The target is the bacterial replication/maintenance protein RepL: IGGKKLKIVNYILDNVHLSNNTMIATTREIAKATGTSLQTVITTLKILEEGNIIKRKTGVLMLNPELLMRGDDQKQKYLLLEFGNFEQEASEKQENALSDYYSFKE

The starting binder is a nanobody, numbered sequentially along its chain rather than by an antibody scheme: EVQLVESGGGLVQPGGSLRLSCAASGFTDGILAMGWFRQAPGQEREFVAWITISGGKTYYSDSAKGRFTISRDNAKNTVYLQMNSLKPEDTGVYFCAKLTVDVNTLRFEPSWGQGTQVTVSS

In silico complex, binder last:
């Protein structure tokens, strides 16, 4: 059980881009690449999001720069700003629109 | 528990090279990455390089890029830092570091070795 989650974490660490700590991947692509179930990927990513280890938007995730990417102070501040702003507003707008749609139909 | 043992530090002239080694002993299943940080007297510890254990992907600080190379030997559970074109500002204690994860809670834990001294002076 823990080993499958570890495979997913290792995949993310191995595949983020150096310049921006982001990875382009869907949950299905991660499952295929790691040999794990789609449900295991979904569960693992949710735990990582709740722990502020990653942030996600459609098809893209960003790894918290505090875990690995600690360059000079200027680069660290830049990446932390990007992480803080990553996905939150766009994802919330998308989710809110879907929620409004479903509420309207009830 | 994983133990980290650094070696390879020493005194070198500017322009010279050193190769640092860090051996990980013990049970290594939760290690995600290993790397190097350094600390000059009166300064904060600063990042030098990381390598991921699973895929071997490398990350460098701007000051290390182009001069330092991090690598690993899977057979020996050992990580190396090849330091070329050394400058007096590279002087400091170099710490081997690891990032581990508790596989049950997904809690991430960095930790450090004892350090090895690198001195670059004419």

All structures and binding effects here are computed, and would need experiments to confirm them.

Should I expect arginine in place of Pro110, in the binder's CDR3 loop, to leave predicted binding intact, or change it? Expect a change for the better. Proline has no lasting contact with RepL, whereas arginine hydrogen-bonds to the backbone of target Glu66. Its reach and hydrogen-bond donors plausibly outweigh the contacts lost elsewhere with target Arg70 and Val16. This variant becomes the template, the best design so far, on which each new step builds.

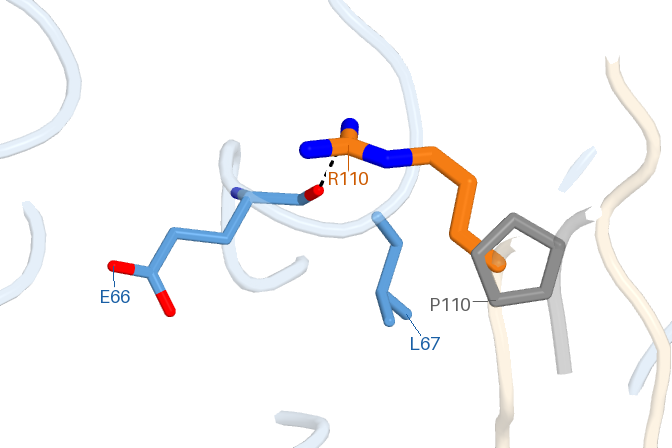
Arginine (orange) in place of Pro110 (gray), with target Glu66 and Leu67 (blue). Only one of the repeated predictions is pictured each time, with dashes for its possible hydrogen bonds; the text counts only contacts that most of the models share.

Does leucine in place of Ala33, in CDR1, leave RepL bound more firmly in the model than the template does? No, about as firmly. Both side chains rest against target Leu68. Binder Lys57 gains contacts, but binder Leu99 loses its own with Leu68, so the changes may cancel. The template keeps alanine.

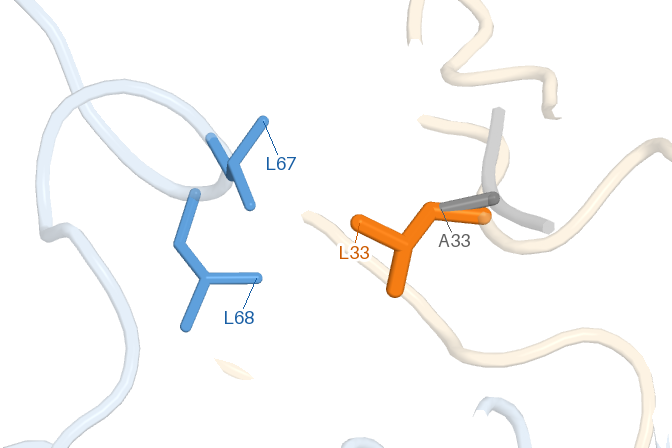
Leucine in place of Ala33, with target Leu67 and Leu68.

What happens to affinity with arginine in place of Gly55 and tryptophan in place of Tyr59, both in CDR2, plus phenylalanine in place of Leu99 in CDR3? Predicted affinity falls. Two hydrogen bonds disappear, from the Gly55 backbone to target Asp14 and from Tyr59 to the backbone of target Leu13. The new CDR2 residues offer only packing, while phenylalanine keeps leucine's partners, target Leu67 and Leu68. The lost bonds may matter, but no single swap can be blamed, and none is kept.

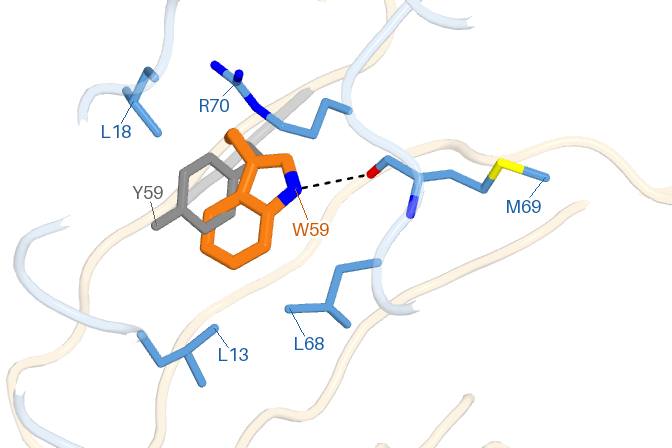
Tryptophan in place of Tyr59, with target Leu13, Leu18, Leu68 and Arg70.

Can valine in place of Trp50 in CDR2, with tryptophan in place of both Thr105 and Phe108 in CDR3, be regarded as beneficial? No, the set is predicted to be highly detrimental and is dropped. In the template, Trp50 lies against target Leu68, Thr105 grazes target Ile47, and Phe108 nestles among target Val9, Leu48, Ile53 and Leu67. The variant cannot be placed reliably on RepL, so its contacts are unknown.

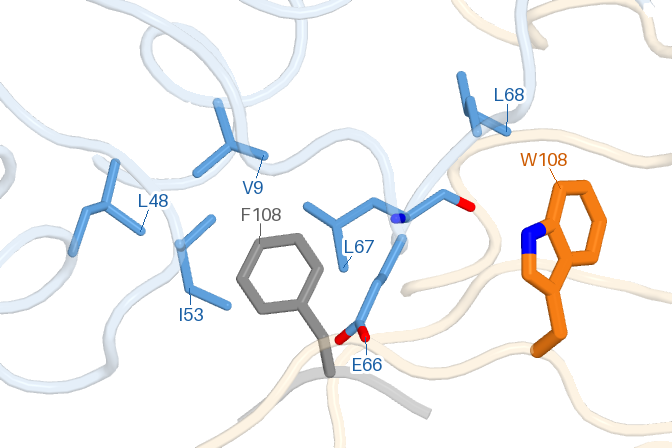
Tryptophan in place of Phe108, laid onto the template's pose, with target Val9, Leu48, Ile53 and Leu67.

Is it true, as my colleague thinks, that isoleucine in place of Leu106, in CDR3, gives poorer predicted binding than the template? Yes, it does. Leucine touches target Ile47 and Leu48, while isoleucine keeps Ile47 but trades Leu48 for Lys5. Branching closer to the backbone seems to suit this hydrophobic patch less well, so leucine stays.

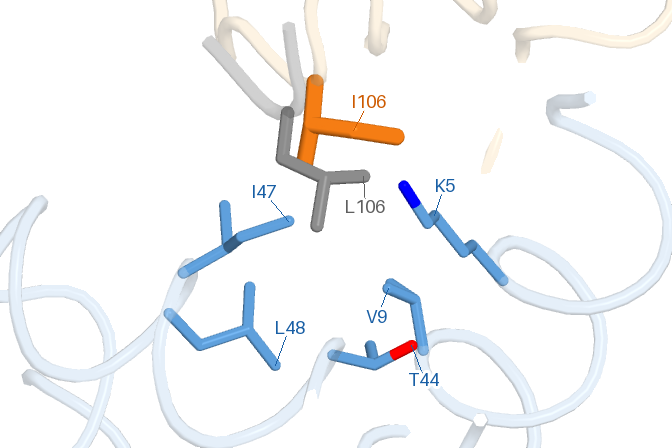
Isoleucine in place of Leu106, with target Lys5, Ile47 and Leu48.

Is binding preserved, improved, or reduced with arginine in place of Leu99? It is predicted to be greatly reduced. Arginine hydrogen-bonds to the backbones of target Glu66 and Leu67 and still leans on Leu67, but gives up Leu68. Those bonds probably cannot repay the cost of bringing a charge into a greasy site. The swap is discarded.

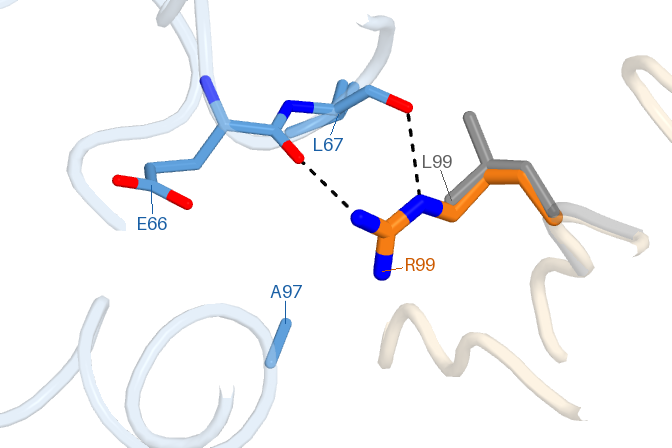
Arginine in place of Leu99, with the old binder laid onto the new pose beside target Glu66, Leu67 and Ala97.

Should I expect leucine in place of Trp50 to leave binding intact, or change it? The computed change is much for the worse. Leucine still reaches target Leu68, but binder Leu99 loses hold of both Leu67 and Leu68. This suggests that the broad indole ring supports the packing around it, and the template retains it.

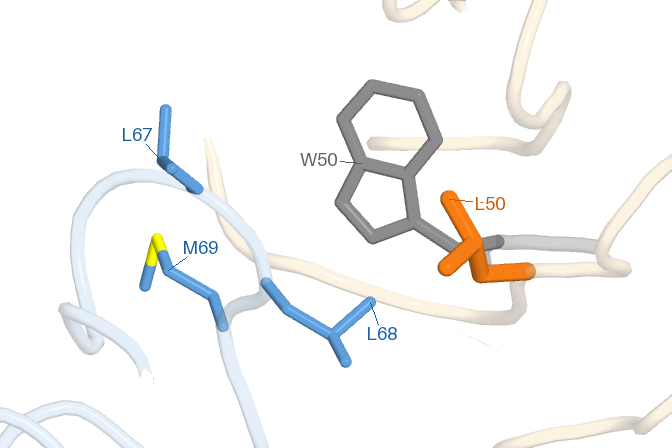
Leucine in place of Trp50, with target Leu67, Leu68 and Met69.

Is RepL held more firmly with tyrosine in place of Trp50 and isoleucine in place of both Thr105 and Leu106? No, far less firmly, by prediction. The binder shifts on the target. Tyrosine still meets target Leu68, but position 105 loses its faint touch on target Ile47, and position 106 loses target Leu48. Ile106 alone does less harm, so the other swaps probably add to the damage. All are set aside.

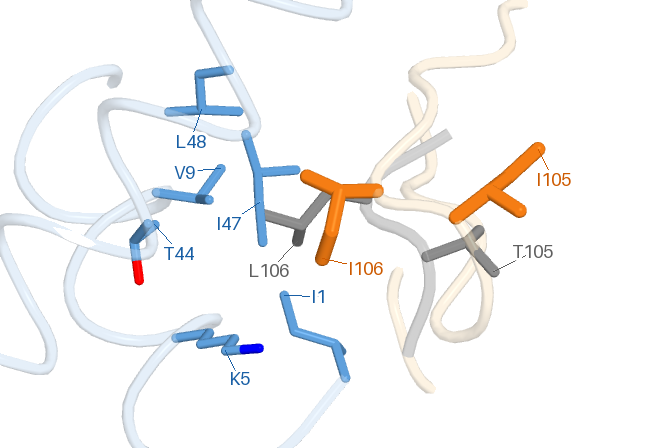
Isoleucine in place of Leu106 and Thr105, with target Lys5, Thr44, Ile47 and Leu48.

What happens to affinity when CDR3 carries tryptophan in place of Val103? Modelled affinity falls sharply. Valine touches target Leu6, and tryptophan spreads over Lys5, Leu6 and Val9, but binder Leu99 parts from target Leu67. The bulky ring may disturb how the loop sits, so wider contact need not mean better fit. Valine remains.

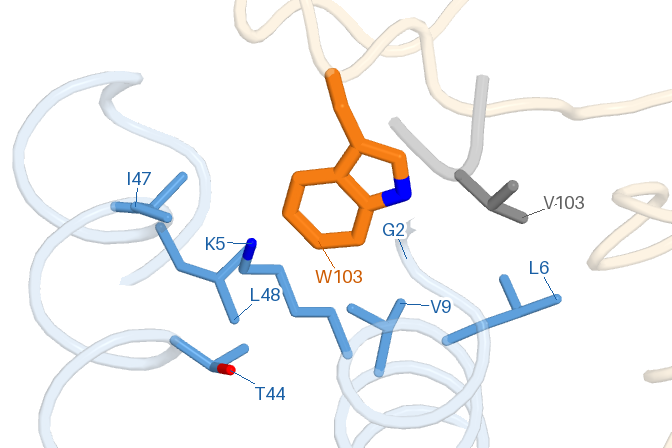
Tryptophan in place of Val103, with the old binder laid onto the new pose beside target Lys5, Leu6 and Val9.

Can phenylalanine in place of Trp50 be regarded as beneficial for engaging RepL? No, it is predicted to be strongly detrimental. The smaller ring still sits against target Leu68, so the contacts do not explain the loss. With leucine also failing here, hydrophobic or aromatic character alone appears insufficient, and tryptophan stays.

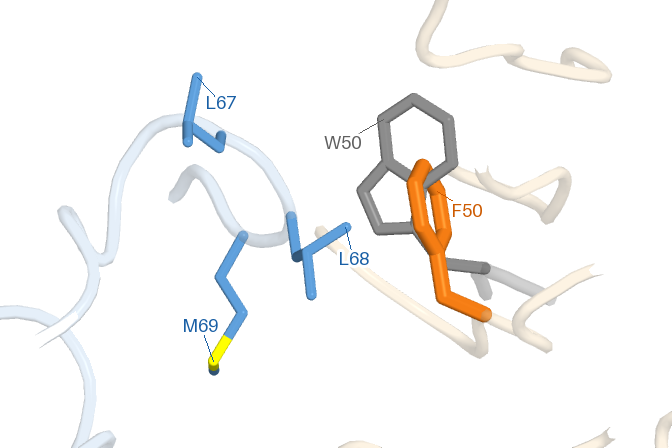
Phenylalanine in place of Trp50, with target Leu67, Leu68 and Met69.

Is it true that binding suffers with isoleucine in place of Leu32 in CDR1, serine in place of Gly55 and tyrosine in place of Leu99? Yes, predicted binding suffers badly. Ile32 keeps target Leu13 but loses Val9, and Ser55 still hydrogen-bonds to target Asp14. Tyr99 only skims target Leu67, where leucine engages both Leu67 and Leu68, and binder Phe108 loses target Leu48. Thinner hydrophobic packing is a likely cause, though this step cannot apportion it. The template is unchanged.

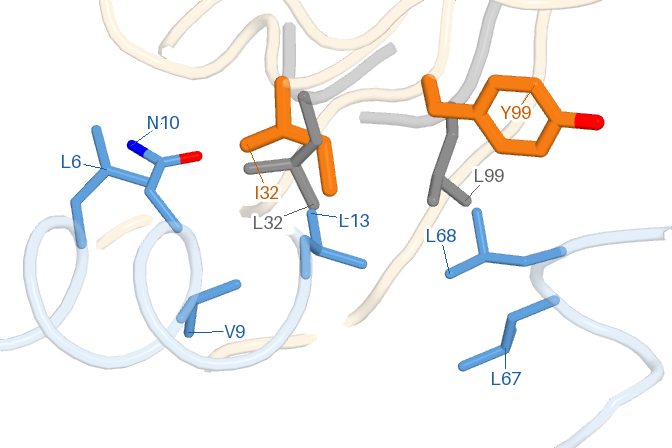
Isoleucine in place of Leu32 and tyrosine in place of Leu99, with target Val9, Leu13, Leu67 and Leu68.

Is binding preserved, improved, or reduced with valine in place of Ala33? It is roughly preserved in the model. Valine meets target Leu68 as alanine does, and binder Trp50 gains a hydrogen bond to the backbone of target Met69. The position seems to tolerate larger aliphatic side chains without profiting from them, and the swap is not adopted.

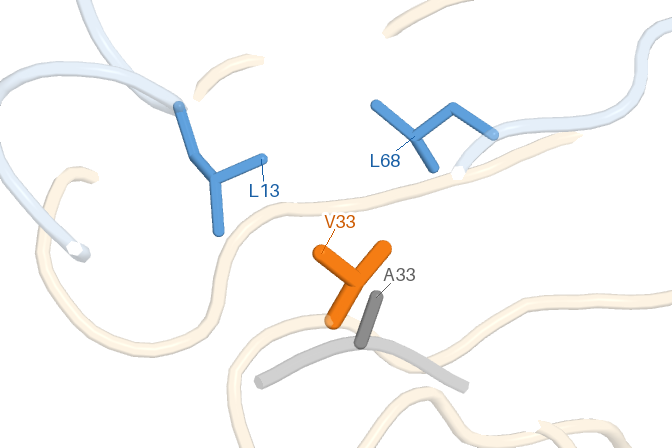
Valine in place of Ala33, with target Leu13 and Leu68.

Should I expect isoleucine in place of Phe108 to leave binding intact, or change it? The predicted change is for the worse. Phenylalanine spans target Val9, Leu48, Ile53 and Leu67, while isoleucine reaches only Ile53. The smaller side chain probably underfills this hydrophobic pocket, so the template keeps its ring.

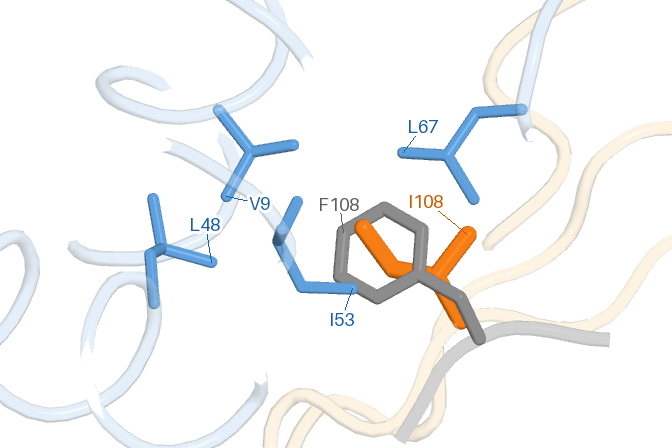
Isoleucine in place of Phe108, with target Val9, Leu48, Ile53 and Leu67.

Does tyrosine in place of Leu99, on its own, leave RepL bound more firmly? No, the model has it bound far less firmly. Tyrosine contacts target Leu67 and Leu68 just as leucine does, so the partners alone give no explanation. Taken with arginine, it suggests that the site prefers a compact, nonpolar side chain. Leucine is retained.

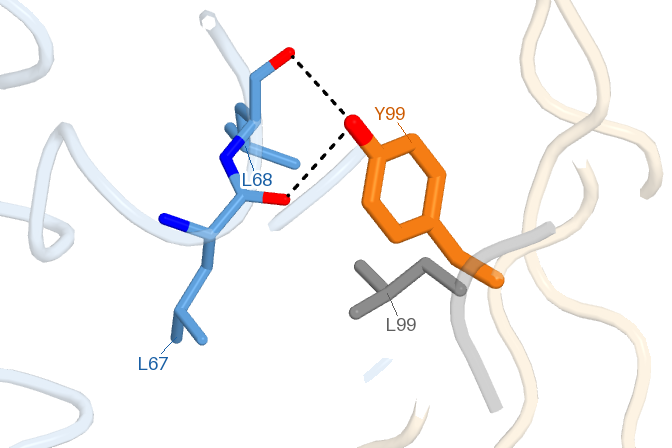
Tyrosine in place of Leu99, with target Leu67 and Leu68.

What happens to affinity with tyrosine in place of Thr52 in CDR2, threonine in place of Leu99 and asparagine in place of Arg110? Computed affinity drops steeply. Position 52 exchanges its hydrogen bond to target Asp14 for packing against Leu13 and Leu68. Thr99 hardly reaches target Leu67, and Asn110 loses arginine's bond to the backbone of target Glu66. Any of these losses could contribute, and none of the swaps goes forward.

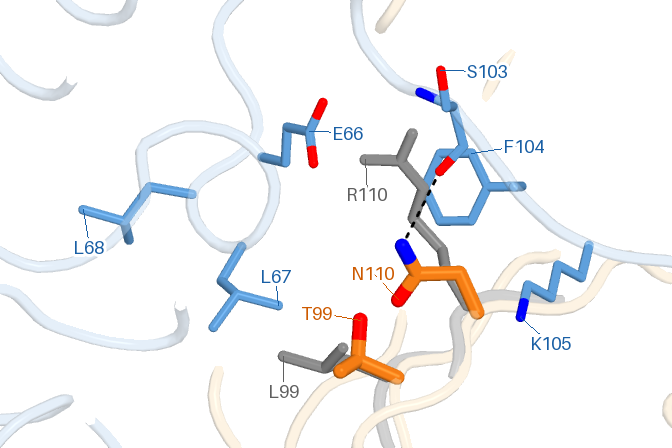
Asparagine in place of Arg110 and threonine in place of Leu99, with target Glu66, Leu67 and Leu68.

Can glutamine in place of Thr52, with tryptophan in place of both Tyr59 and CDR3's Val101, be regarded as beneficial? No, the combination is predicted to be detrimental. Val101 only brushes target Leu6, while Trp101 covers Lys5, Leu6 and Val9, and Gln52 bonds to the backbone of target Asn10. However, binder positions 52 and 55 lose their hydrogen bonds to target Asp14, and position 59 loses its bond to target Leu13. The new contacts apparently fail to compensate, and the template stands.

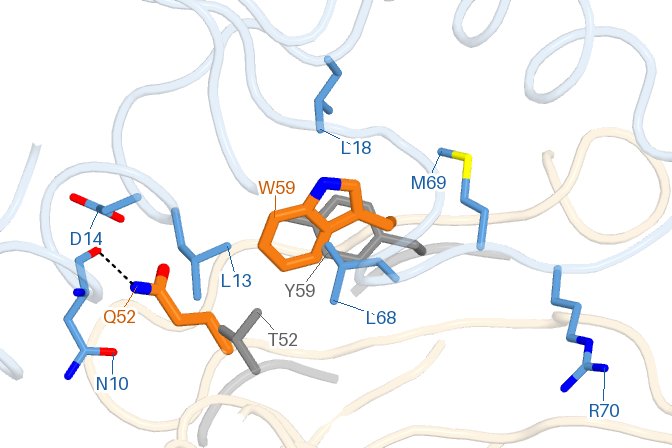
Tryptophan in place of Tyr59 and glutamine in place of Thr52, with target Asn10, Leu13, Asp14, Leu18 and Leu68.

Is it true, as my colleague thinks, that tyrosine in place of Glu109, in CDR3, weakens binding? No, the variant is predicted to bind more strongly. Glutamate has no stable partner, whereas tyrosine lies against target Ser99 and Tyr101. Next door, binder Phe108 gains backbone-to-backbone hydrogen bonds with target Ala97 and Ser99, and touches Leu98. Replacing a charge with an aromatic surface may help this C-terminal stretch of RepL settle alongside CDR3 like a paired strand. This variant becomes the template.

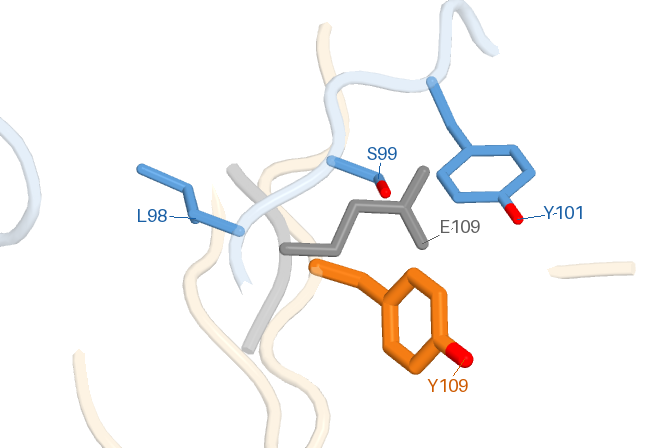
Tyrosine in place of Glu109, with the old binder laid onto the new pose beside target Leu98, Ser99 and Tyr101.

Is binding preserved, improved, or reduced with asparagine in place of Gly30 in CDR1 and leucine in place of both Ala33 and Tyr59? Predicted binding is improved. Asn30 makes a glancing new contact with target Leu6, and Leu33 keeps alanine's partner, target Leu68. Leu59 holds target Leu18 and Arg70 but gives up Leu68 and the hydrogen bond to Leu13, while binder Trp50 gains target Leu18. Repacking around Leu18 may help, though no swap can be credited alone. All three are carried forward.

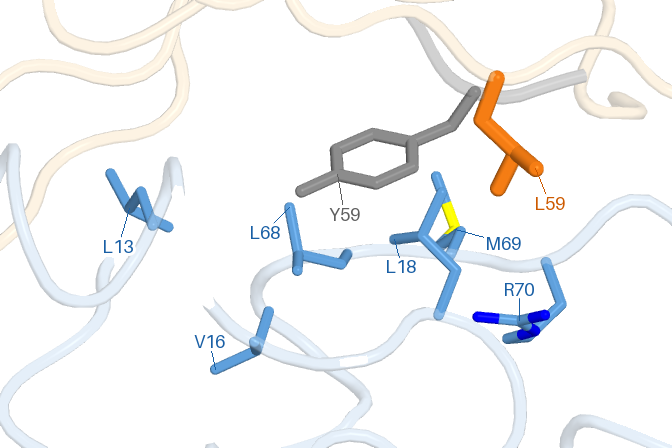
Leucine in place of Tyr59, with target Leu13, Leu18, Leu68 and Arg70.

The best design overall carries Asn30, Leu33, Leu59, Tyr109 and Arg110, has a confidently modelled interface, and is predicted to bind far better than the starting nanobody: EVQLVESGGGLVQPGGSLRLSCAASGFTDNILLMGWFRQAPGQEREFVAWITISGGKTLYSDSAKGRFTISRDNAKNTVYLQMNSLKPEDTGVYFCAKLTVDVNTLRFYRSWGQGTQVTVSS

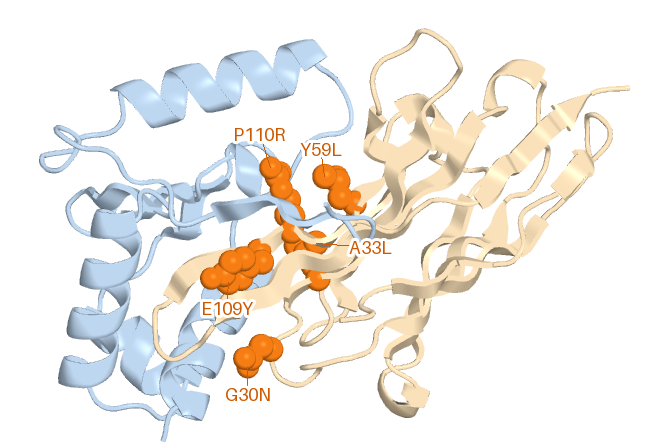
The whole final complex, with RepL pale blue, the binder pale orange and the side chains that differ from the start as orange spheres.

The predictions favor a binder that fits RepL's hydrophobic surface closely. That means tryptophan at 50 against target Leu18 and Leu68, leucine at 99 against target Leu67, leucine at 106 against target Ile47 and Leu48, and phenylalanine at 108 among target Val9, Leu48, Ile53 and Leu67. Binder Leu32 covers target Val9 and Leu13, position 33 accepts alanine, valine or leucine, and position 59 can do without tyrosine's hydrogen bond, at least alongside Asn30 and Leu33.

They also favor polar contacts around that core. Binder Thr52, Gly55 and Lys57 hydrogen-bond to target Asp14, although none is tested alone. Tyrosine at 109 and arginine at 110 each improve predicted binding, and in the best design Arg110 both bonds to the backbone of target Glu66 and forms a salt bridge with target Asp100. Binder Arg107 pairs with target Glu95, and the backbones of binder Phe108, Arg110 and Trp112 pair with the target between Ala97 and Ser103.

The predictions argue against shrinking Trp50 or Phe108, putting a charged or bulky polar residue at 99, moving the branch of Leu106, or crowding position 103 with tryptophan. On this target, they reward new contacts from previously idle CDR3 positions more than extra bulk where the surfaces already meet.